# Minibinder substitutions against a GRAM domain-containing protein

Target, a GRAM domain-containing protein from Mesangiospermae (possibly a single domain of it): MMNKIPDSVIEIKLRLAGGGMQKIFKQTFRVDEGEKLLKASRCYLSTTAGPIAGLLFVSTHKIAFCSEKPLTISSMNGGFIRTPYKVVISVEKIKKVEESQNVDKPKQKYIEIVTVDHFDFWFMGFVNYDKAFKTLQKSINISQQQQSR

Starting binder: MSLKEIIKKLIDANAPDLSEEKKEKIAEKILKMVESEGPSEDPEELLEYLIQMLLHFILQDFNHFQ

A model of the two together, with the target as the first chain:
Amino acid sequence: MMNKIPDSVIEIKLRLAGGGMQKIFKQTFRVDEGEKLLKASRCYLSTTAGPIAGLLFVSTHKIAFCSEKPLTISSMNGGFIRTPYKVVISVEKIKKVEESQNVDKPKQKYIEIVTVDHFDFWFMGFVNYDKAFKTLQKSINISQQQQSR
Amino acid sequence: MSLKEIIKKLIDANAPDLSEEKKEKIAEKILKMVESEGPSEDPEELLEYLIQMLLHFILQDFNHFQ
């Protein structure tokens, strides 16, 4: 079977989206007034449970990742909750964005995002790494130039 | 049941191997984030926020130093 059958709302939206990535972005995250989507990229977010596949949205206001498949969490009542894993980072809270390489596997490039409150996120597996990295830098530059302080 | 007790029960259900001291620290951090930046009025939005914060602490380094 060449394609897996989608099990989740997000995967179905990715396969059936006629309005493109802007529509998925608006349906998945809160979009501020004046916020413009700059790029959406398929990638993996590194976690303690291994890499999680998803979409990374870069806008003028934030970086937003949503996992392709929901995760399963135990509820406190004995049942289960299925929810996508989401990471939202306001651009103004980004301390640095750096490229990184696996020393043992140099073709495996990462984008590291460190926040001012000391969270450290590693994204990898981009189809076009250079474009994704440049767009992240552009978002930070736009935010710094347009802020009134 | 208090919001901290709800957070602790979620931690217990999803990260049972953590020490009680670590569970308490994570619960306090999540509670502070909810009070400072979390949704204030809608119980469903609050639950979603708590779940995402829990996932964040579980998936981003808490299994590293057991």

All structures and binding effects described here are computational predictions, not measurements.

## L54D, L55M, I58T

The candidate with L54D, L55M and I58T is a heavy loser for predicted binding against the starting design, which remains the baseline. All three positions lie in binder helix 3, where L55 nestles against target L71, I73 and Y85, L54 grazes target I73, and the I58 backbone hydrogen-bonds to target T48. The candidate has no reliable pose. A charge beside this hydrophobic patch may be costly, but no substitution is isolated.

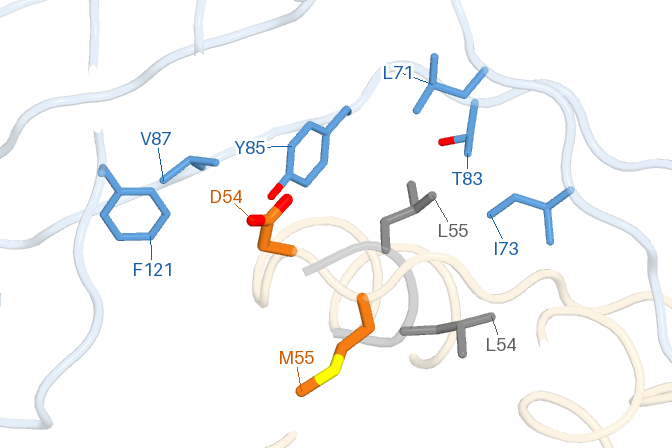
L55M and L54D, overlaid on the earlier pose near target L71, I73 and Y85, with old side chains gray, new ones orange and target residues blue. Throughout, dashed lines are the polar contacts of just the one model drawn; the text follows the consensus of the predictions, so the two can differ.

## I6V, E48Q, L59K

There is reason to expect that I6V, E48Q and L59K make binding much weaker. In the baseline, binder I6 touches target M76, binder E48 forms a salt bridge with target K86, and binder L59 rests on target T47 and Y85. No dependable pose emerges, though removing the bridge's acid and charging a packing position are both plausible costs.

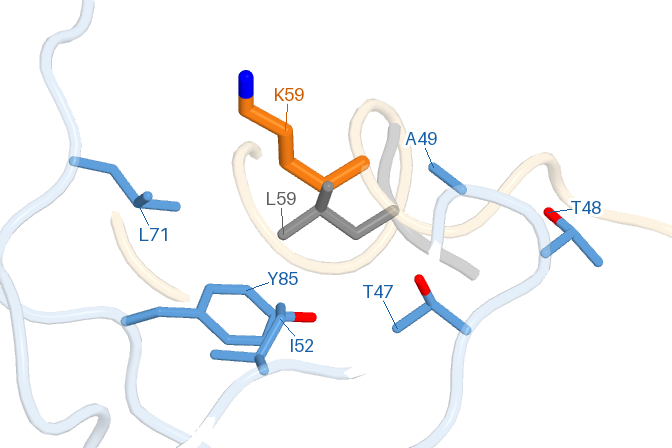
L59K near target T47, T48 and Y85.

## N14K, I51S, D61N

With N14K, I51S and D61N, the binder is predicted to bind far more loosely. Baseline N14, in helix 1, hydrogen-bonds to the backbone of target S74. Binder I51 covers target I73 and I81, while binder D61 only brushes target T48. Serine offers little hydrophobic surface and lysine may not reproduce the amide's bond, but the pose is too uncertain to tell.

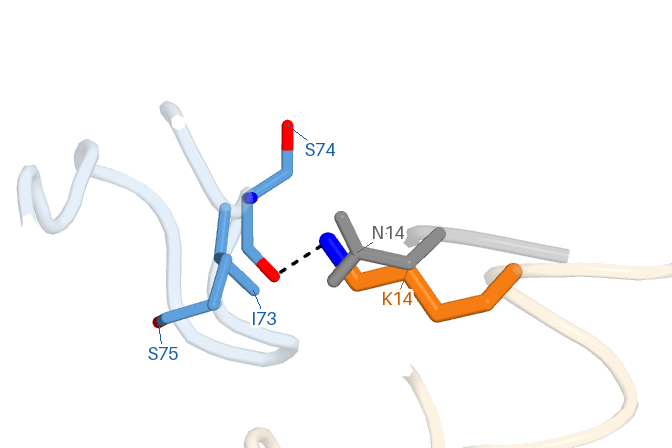
N14K near target I73, S74 and S75.

## E37D, L59H

In the E37D, L59H variant, the modelled hold on the target is weaker. Binder D37, in helix 2, keeps the salt bridge to target K93. Binder H59 still meets target T47 and adds backbone bonding to T48, but loses leucine's contact with Y85. That lost packing may explain the decline, although the shorter acid could contribute.

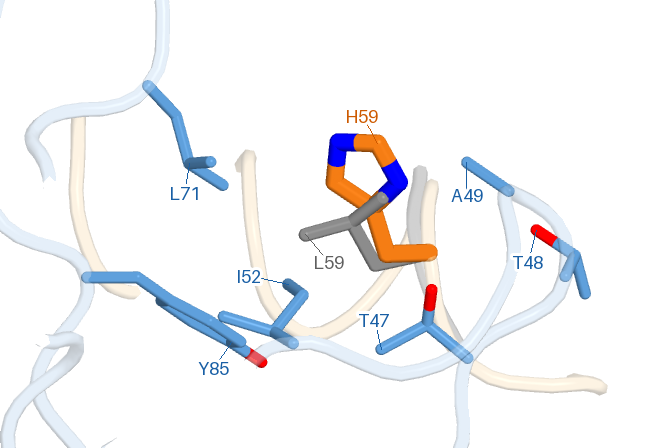
L59H near target T47, T48 and Y85.

## N14D, E37D, I58V

The combination of N14D, E37D and I58V is a loser for predicted binding. The binder keeps its links to target S74, K93 and T48, and its D14 also touches target I73. Elsewhere, binder I51 comes off target I81. With so much preserved, the contacts explain little.

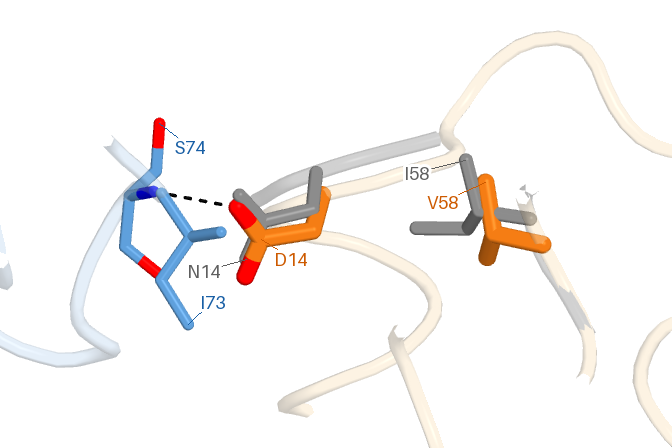
N14D and I58V, with target I73 and S74.

## I58L, L59E

I58L and L59E are expected to weaken binding. Binder E59 still lies against target T47 and Y85, but both substituted positions lose their backbone hydrogen bonds to target T48. Binder H56 gains a bond to the target K86 backbone. The end of helix 3 appears less well seated, perhaps because a charge is a poor substitute for leucine here.

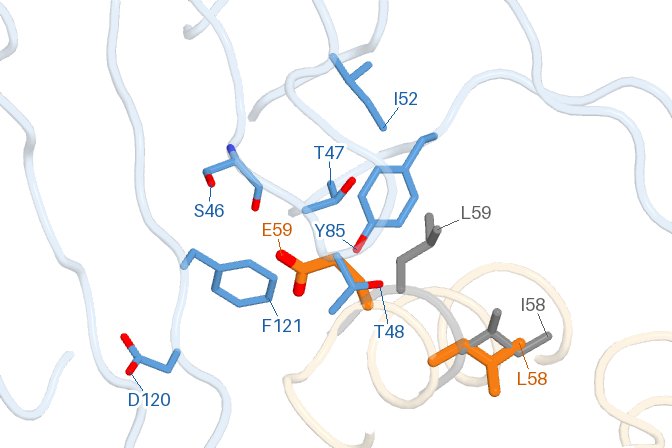
L59E and I58L near target T47, T48 and Y85.

## A13L, N63K

With A13L and N63K, the binder is predicted to bind more tightly, and this candidate becomes the baseline. Binder A13 only skims target S74 and S75, whereas leucine reaches target M76. Binder L54 also settles onto target I73. In the binder's tail, N63 grazes target T48 and K63 has no lasting contact. Added hydrophobic packing is a plausible source of the gain, but the two substitutions are not separated.

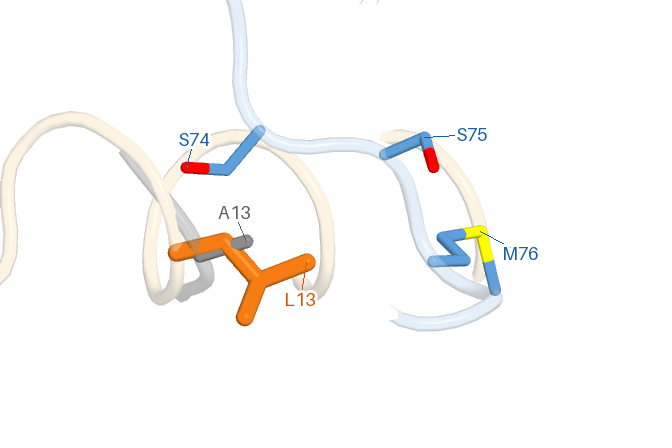
A13L near target S74, S75 and M76.

## D12E, M53K, H56Q

In the D12E, M53K, H56Q variant, the computed hold is stronger, so all three carry forward. Binder position 12 stays clear of the target, K53 just reaches target V88, and Q56 lies on target F119 and F121 as histidine does. Binder F62 gains target F119, while binder I51 and L54 lose packing on target I81 and I73, respectively. These contacts give no clear explanation. Glutamate's greater helix propensity might help.

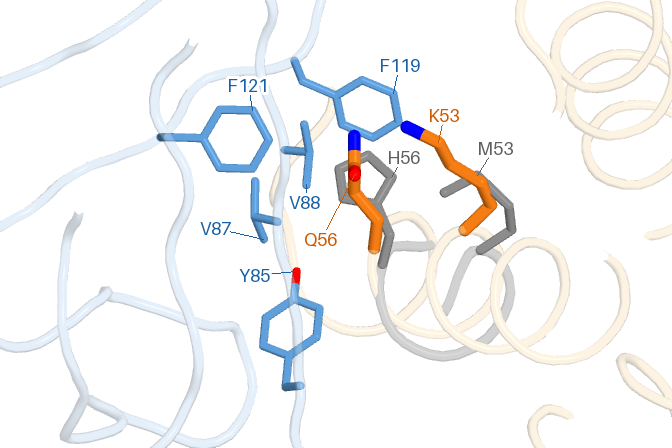
H56Q and M53K near target V88, F119 and F121.

## K9M, L13F, Q60L

K9M, L13F and Q60L together are a heavy loser for predicted binding. Binder M9 and F13 both keep contact with target M76, and F13 adds S75. Just past helix 3, binder Q60 hydrogen-bonds to target Y85 and the S46 backbone. Leucine sits on target F119 and F121 but makes neither bond. Packing gained elsewhere does not rescue the candidate, suggesting that position 60 needs a polar tip.

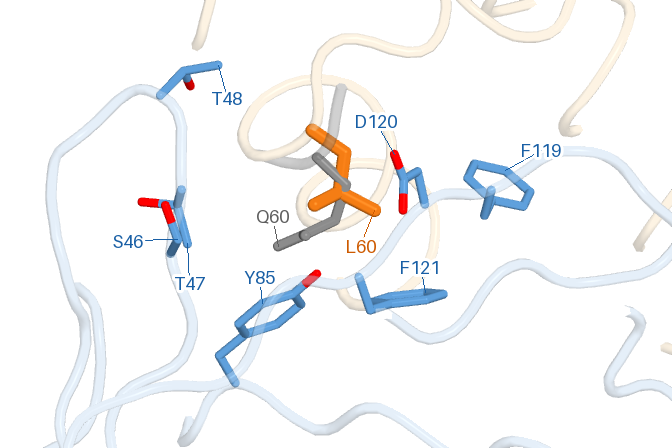
Q60L near target S46, Y85, F119 and F121.

## E37D, I58L, H64P

There is reason to expect weaker binding from E37D, I58L and H64P. Binder D37 and L58 retain their links to target K93 and T48, but the tail rearranges. Position 64 leaves target H118 for S46, Y110, W122 and M124, binder F62 moves from target F119 to T47 and T48, and binder Q60 loses its bond to target S46. The new tail contacts may not repay those given up.

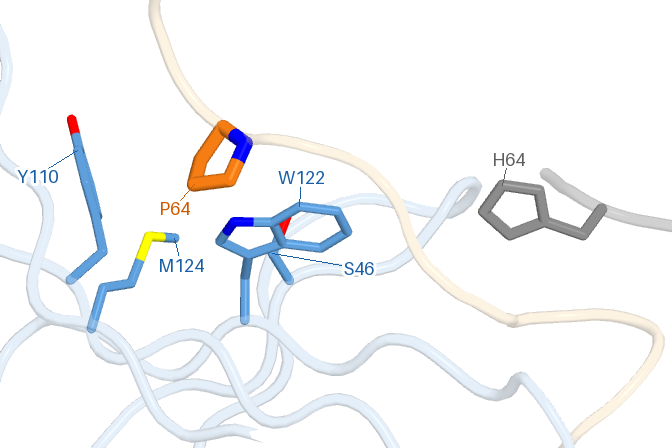
H64P near target S46, Y110, W122 and M124, with the old binder overlaid on the new pose.

## N14S, I51V, Q56V

With N14S, I51V and Q56V, predicted binding is far looser. Binder S14 loses the hydrogen bond to target S74, and V51 loses isoleucine's light contact with target I73, I81 and T83. Binder V56 still meets target F119 and F121, but binder Q52 gives up its bond to target T83 and its packing on Y85. The shorter side chains probably leave gaps.

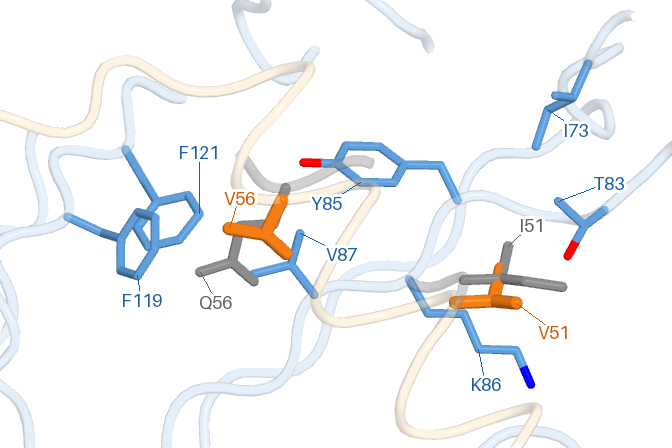
Q56V and I51V near target I73, T83, F119 and F121.

## I51Y, Q56E, L59D

In the I51Y, Q56E, L59D variant, the modelled hold is much weaker, and no trustworthy pose is found. Tyrosine may crowd the space by target I73, I81 and T83. The two acids replace neutral binder residues that lie on target F119 and F121, and on T47 and Y85, where shielding a charge from water could be expensive.

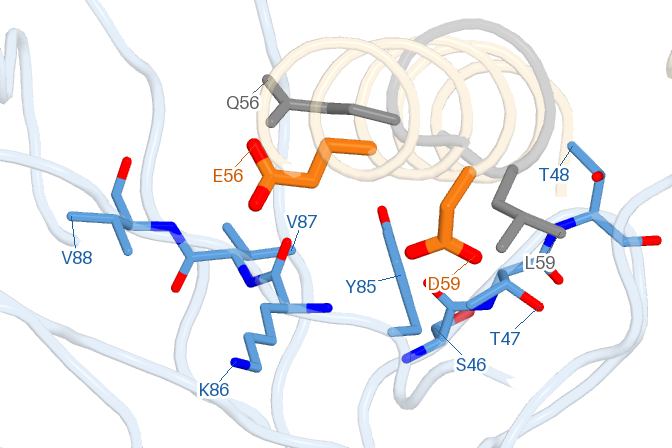
L59D and Q56E, overlaid on the earlier pose near target T47, Y85 and K86.

## Q56H, Q60N

The pair Q56H and Q60N is a loser for predicted binding. Restored binder H56 hydrogen-bonds to target Y85 and keeps F119, but leaves F121. Binder N60 shifts to target T47 and T48, giving up glutamine's contacts with S46, Y85 and F121. Binder F62 also leaves target F119. This reshuffling may be the cost, though either substitution could drive it.

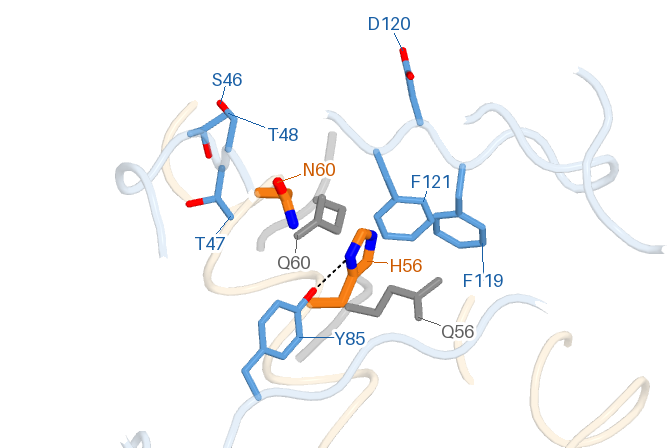
Q60N and Q56H near target S46, T47, Y85 and F121.

## I6V, K53R, Q60N

I6V, K53R and Q60N are expected to leave binding about the same, and the baseline stays. Binder V6 still touches target M76, although L13 slips off it, and binder R53 grazes target K86. Here, with Q56 retained, binder N60 keeps glutamine's bonds to target S46 and Y85 and its packing on F121. Asparagine therefore seems tolerable when those contacts survive.

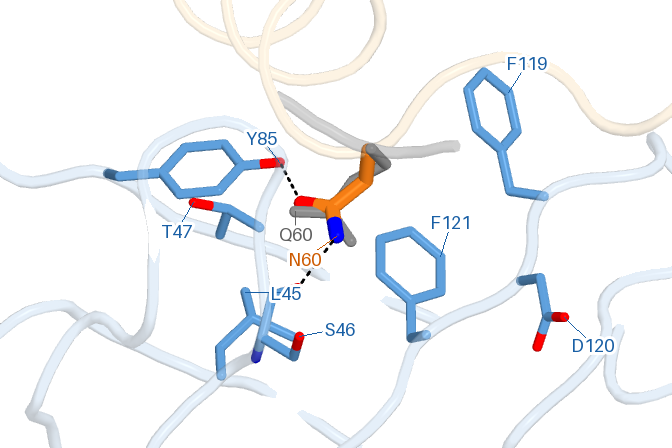
Q60N near target S46, Y85 and F121.

## L10F, L55V, L59I

With L10F, L55V and L59I, the binder is predicted to bind far more loosely. The baseline leucines cover target M76 (position 10), L71, I73 and Y85 (position 55), and T47 and Y85 (position 59). The candidate has no credible pose. All the replacements are hydrophobic, so shape may matter, as may the lower helix propensity of valine and isoleucine.

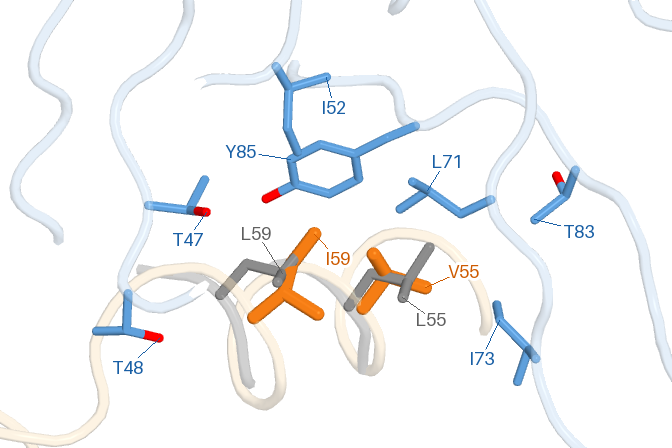
L59I and L55V near target T47, L71, I73 and Y85.

## L13N, Q60E

In the L13N, Q60E variant, the predicted hold is essentially unchanged, so neither substitution is kept. Binder N13 trades packing on target M76 for a hydrogen bond to the S75 backbone. Binder E60 loses the bond to target S46 but keeps the one to Y85, and lies on F119 and F121. The Y85 bond may be the more important one.

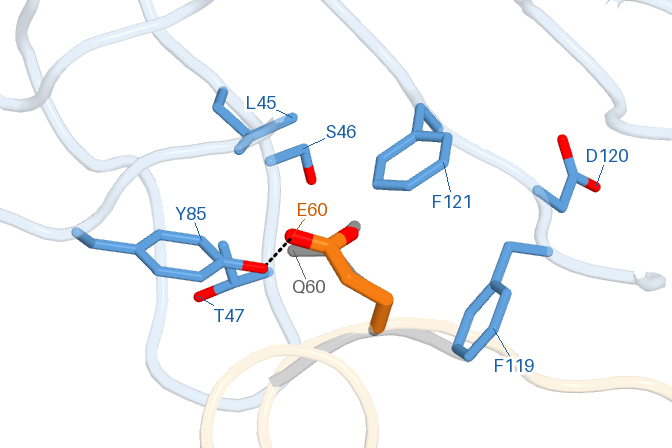
Q60E near target S46, Y85, F119 and F121.

## K9I, Q60E, F62M

The set K9I, Q60E and F62M is roughly neutral for predicted binding and is not adopted. Binder I9 keeps target M76, E60 again bonds to target Y85 without S46, and M62 spans target H118 and F119. Binder K63 gains a salt bridge to target E112 but also approaches the like-charged K96, so these effects may cancel.

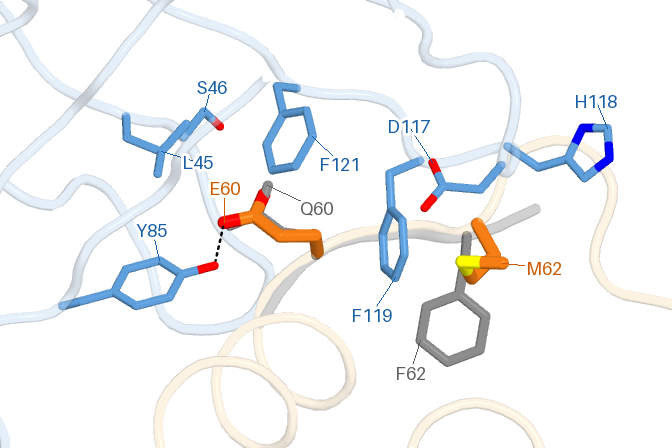
Q60E and F62M near target Y85, H118, F119 and F121.

## E37N, E48A, L59I

There is reason to expect that E37N, E48A and L59I make binding weaker. The first two remove the binder's salt bridges to target K93 and K86. Binder I59 keeps leucine's contacts, though neighboring I58 loses its bond to target T48 and Q52 its packing on target Y85. The missing charge pairs are a likely cost, but a contribution from isoleucine cannot be excluded.

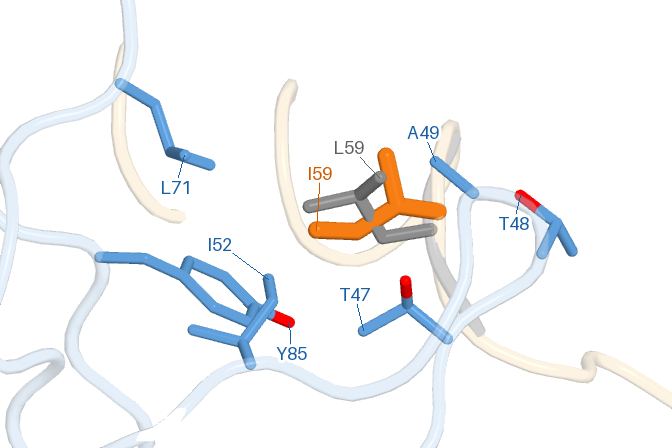
L59I near target T47, T48 and Y85.

## K32E, S36E, L54V

With K32E, S36E and L54V, predicted binding is tighter, and the candidate becomes the baseline. Binder positions 32 and 54 have no persistent target contact before or after. In helix 2, binder E36 forms a salt bridge to target K93 that serine does not make, despite lying near the negative target D117. Binder Q60 also gains packing on target F119. The extra bridge is a plausible cause, though it is not tested alone.

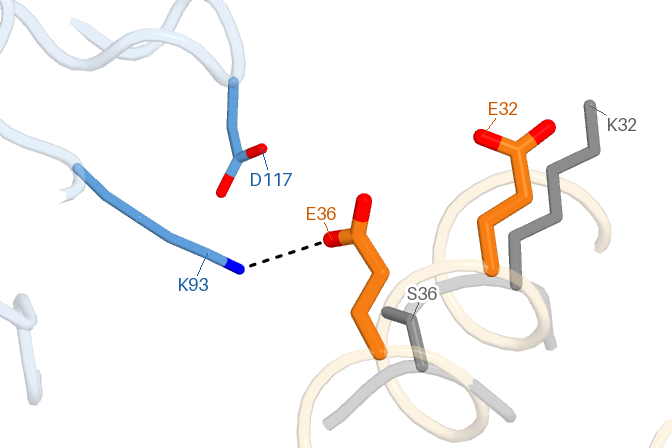
S36E and K32E, with target K93 and D117.

## The resulting design

This last baseline is the best design overall and is predicted to bind far better than the start. It carries D12E, A13L, K32E, S36E, M53K, L54V, H56Q and N63K.

Final binder: MSLKEIIKKLIELNAPDLSEEKKEKIAEKILEMVEEEGPSEDPEELLEYLIQKVLQFILQDFKHFQ

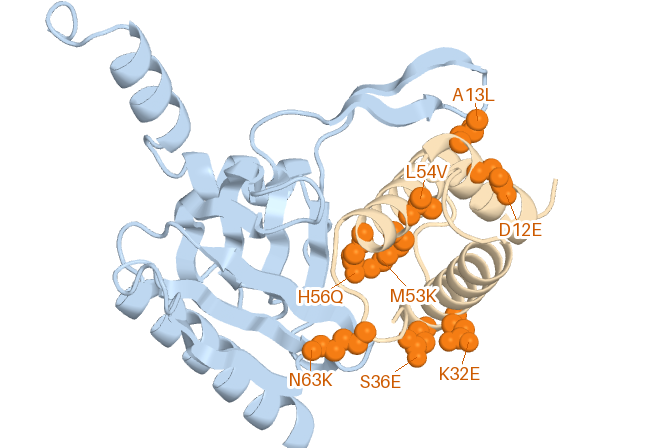
The final complex, with the target pale blue, the binder pale orange and side chains that differ from the start as orange spheres.

## What the target wants from a binder

The predictions favor a well-fitted helix 3, with binder I51 on target I73, L55 on target L71, I73 and Y85, and L59 on target T47 and Y85. The binder backbone at 58 and 59 bonds to target T48. Every candidate that changes 51, 55, 58 or 59 fares worse, even with hydrophobic replacements, although each also carries other substitutions.

Polar side chains complete this face. Binder Q52 bonds to target T83 and the P84 and K86 backbone, and Q56 lies on target F119 and F121. Position 60 appears to need a hydrogen bond to target Y85, which glutamine, glutamate and sometimes asparagine supply.

Around this core, the models favor binder N14 against the target S74 backbone and helix 1 packing around target M76, with some latitude at 6, 9 and 13. Binder glutamates suit the target's basic residues: E36 and E37 pair with K93, E48 with K86, and E45 with R30. The binder's tail runs along target H118 to D120.

The predictions argue against charges at 59, leucine at 60, shrinking or enlarging 51, replacing N14, and shortening or neutralizing the acids that face the target's lysines.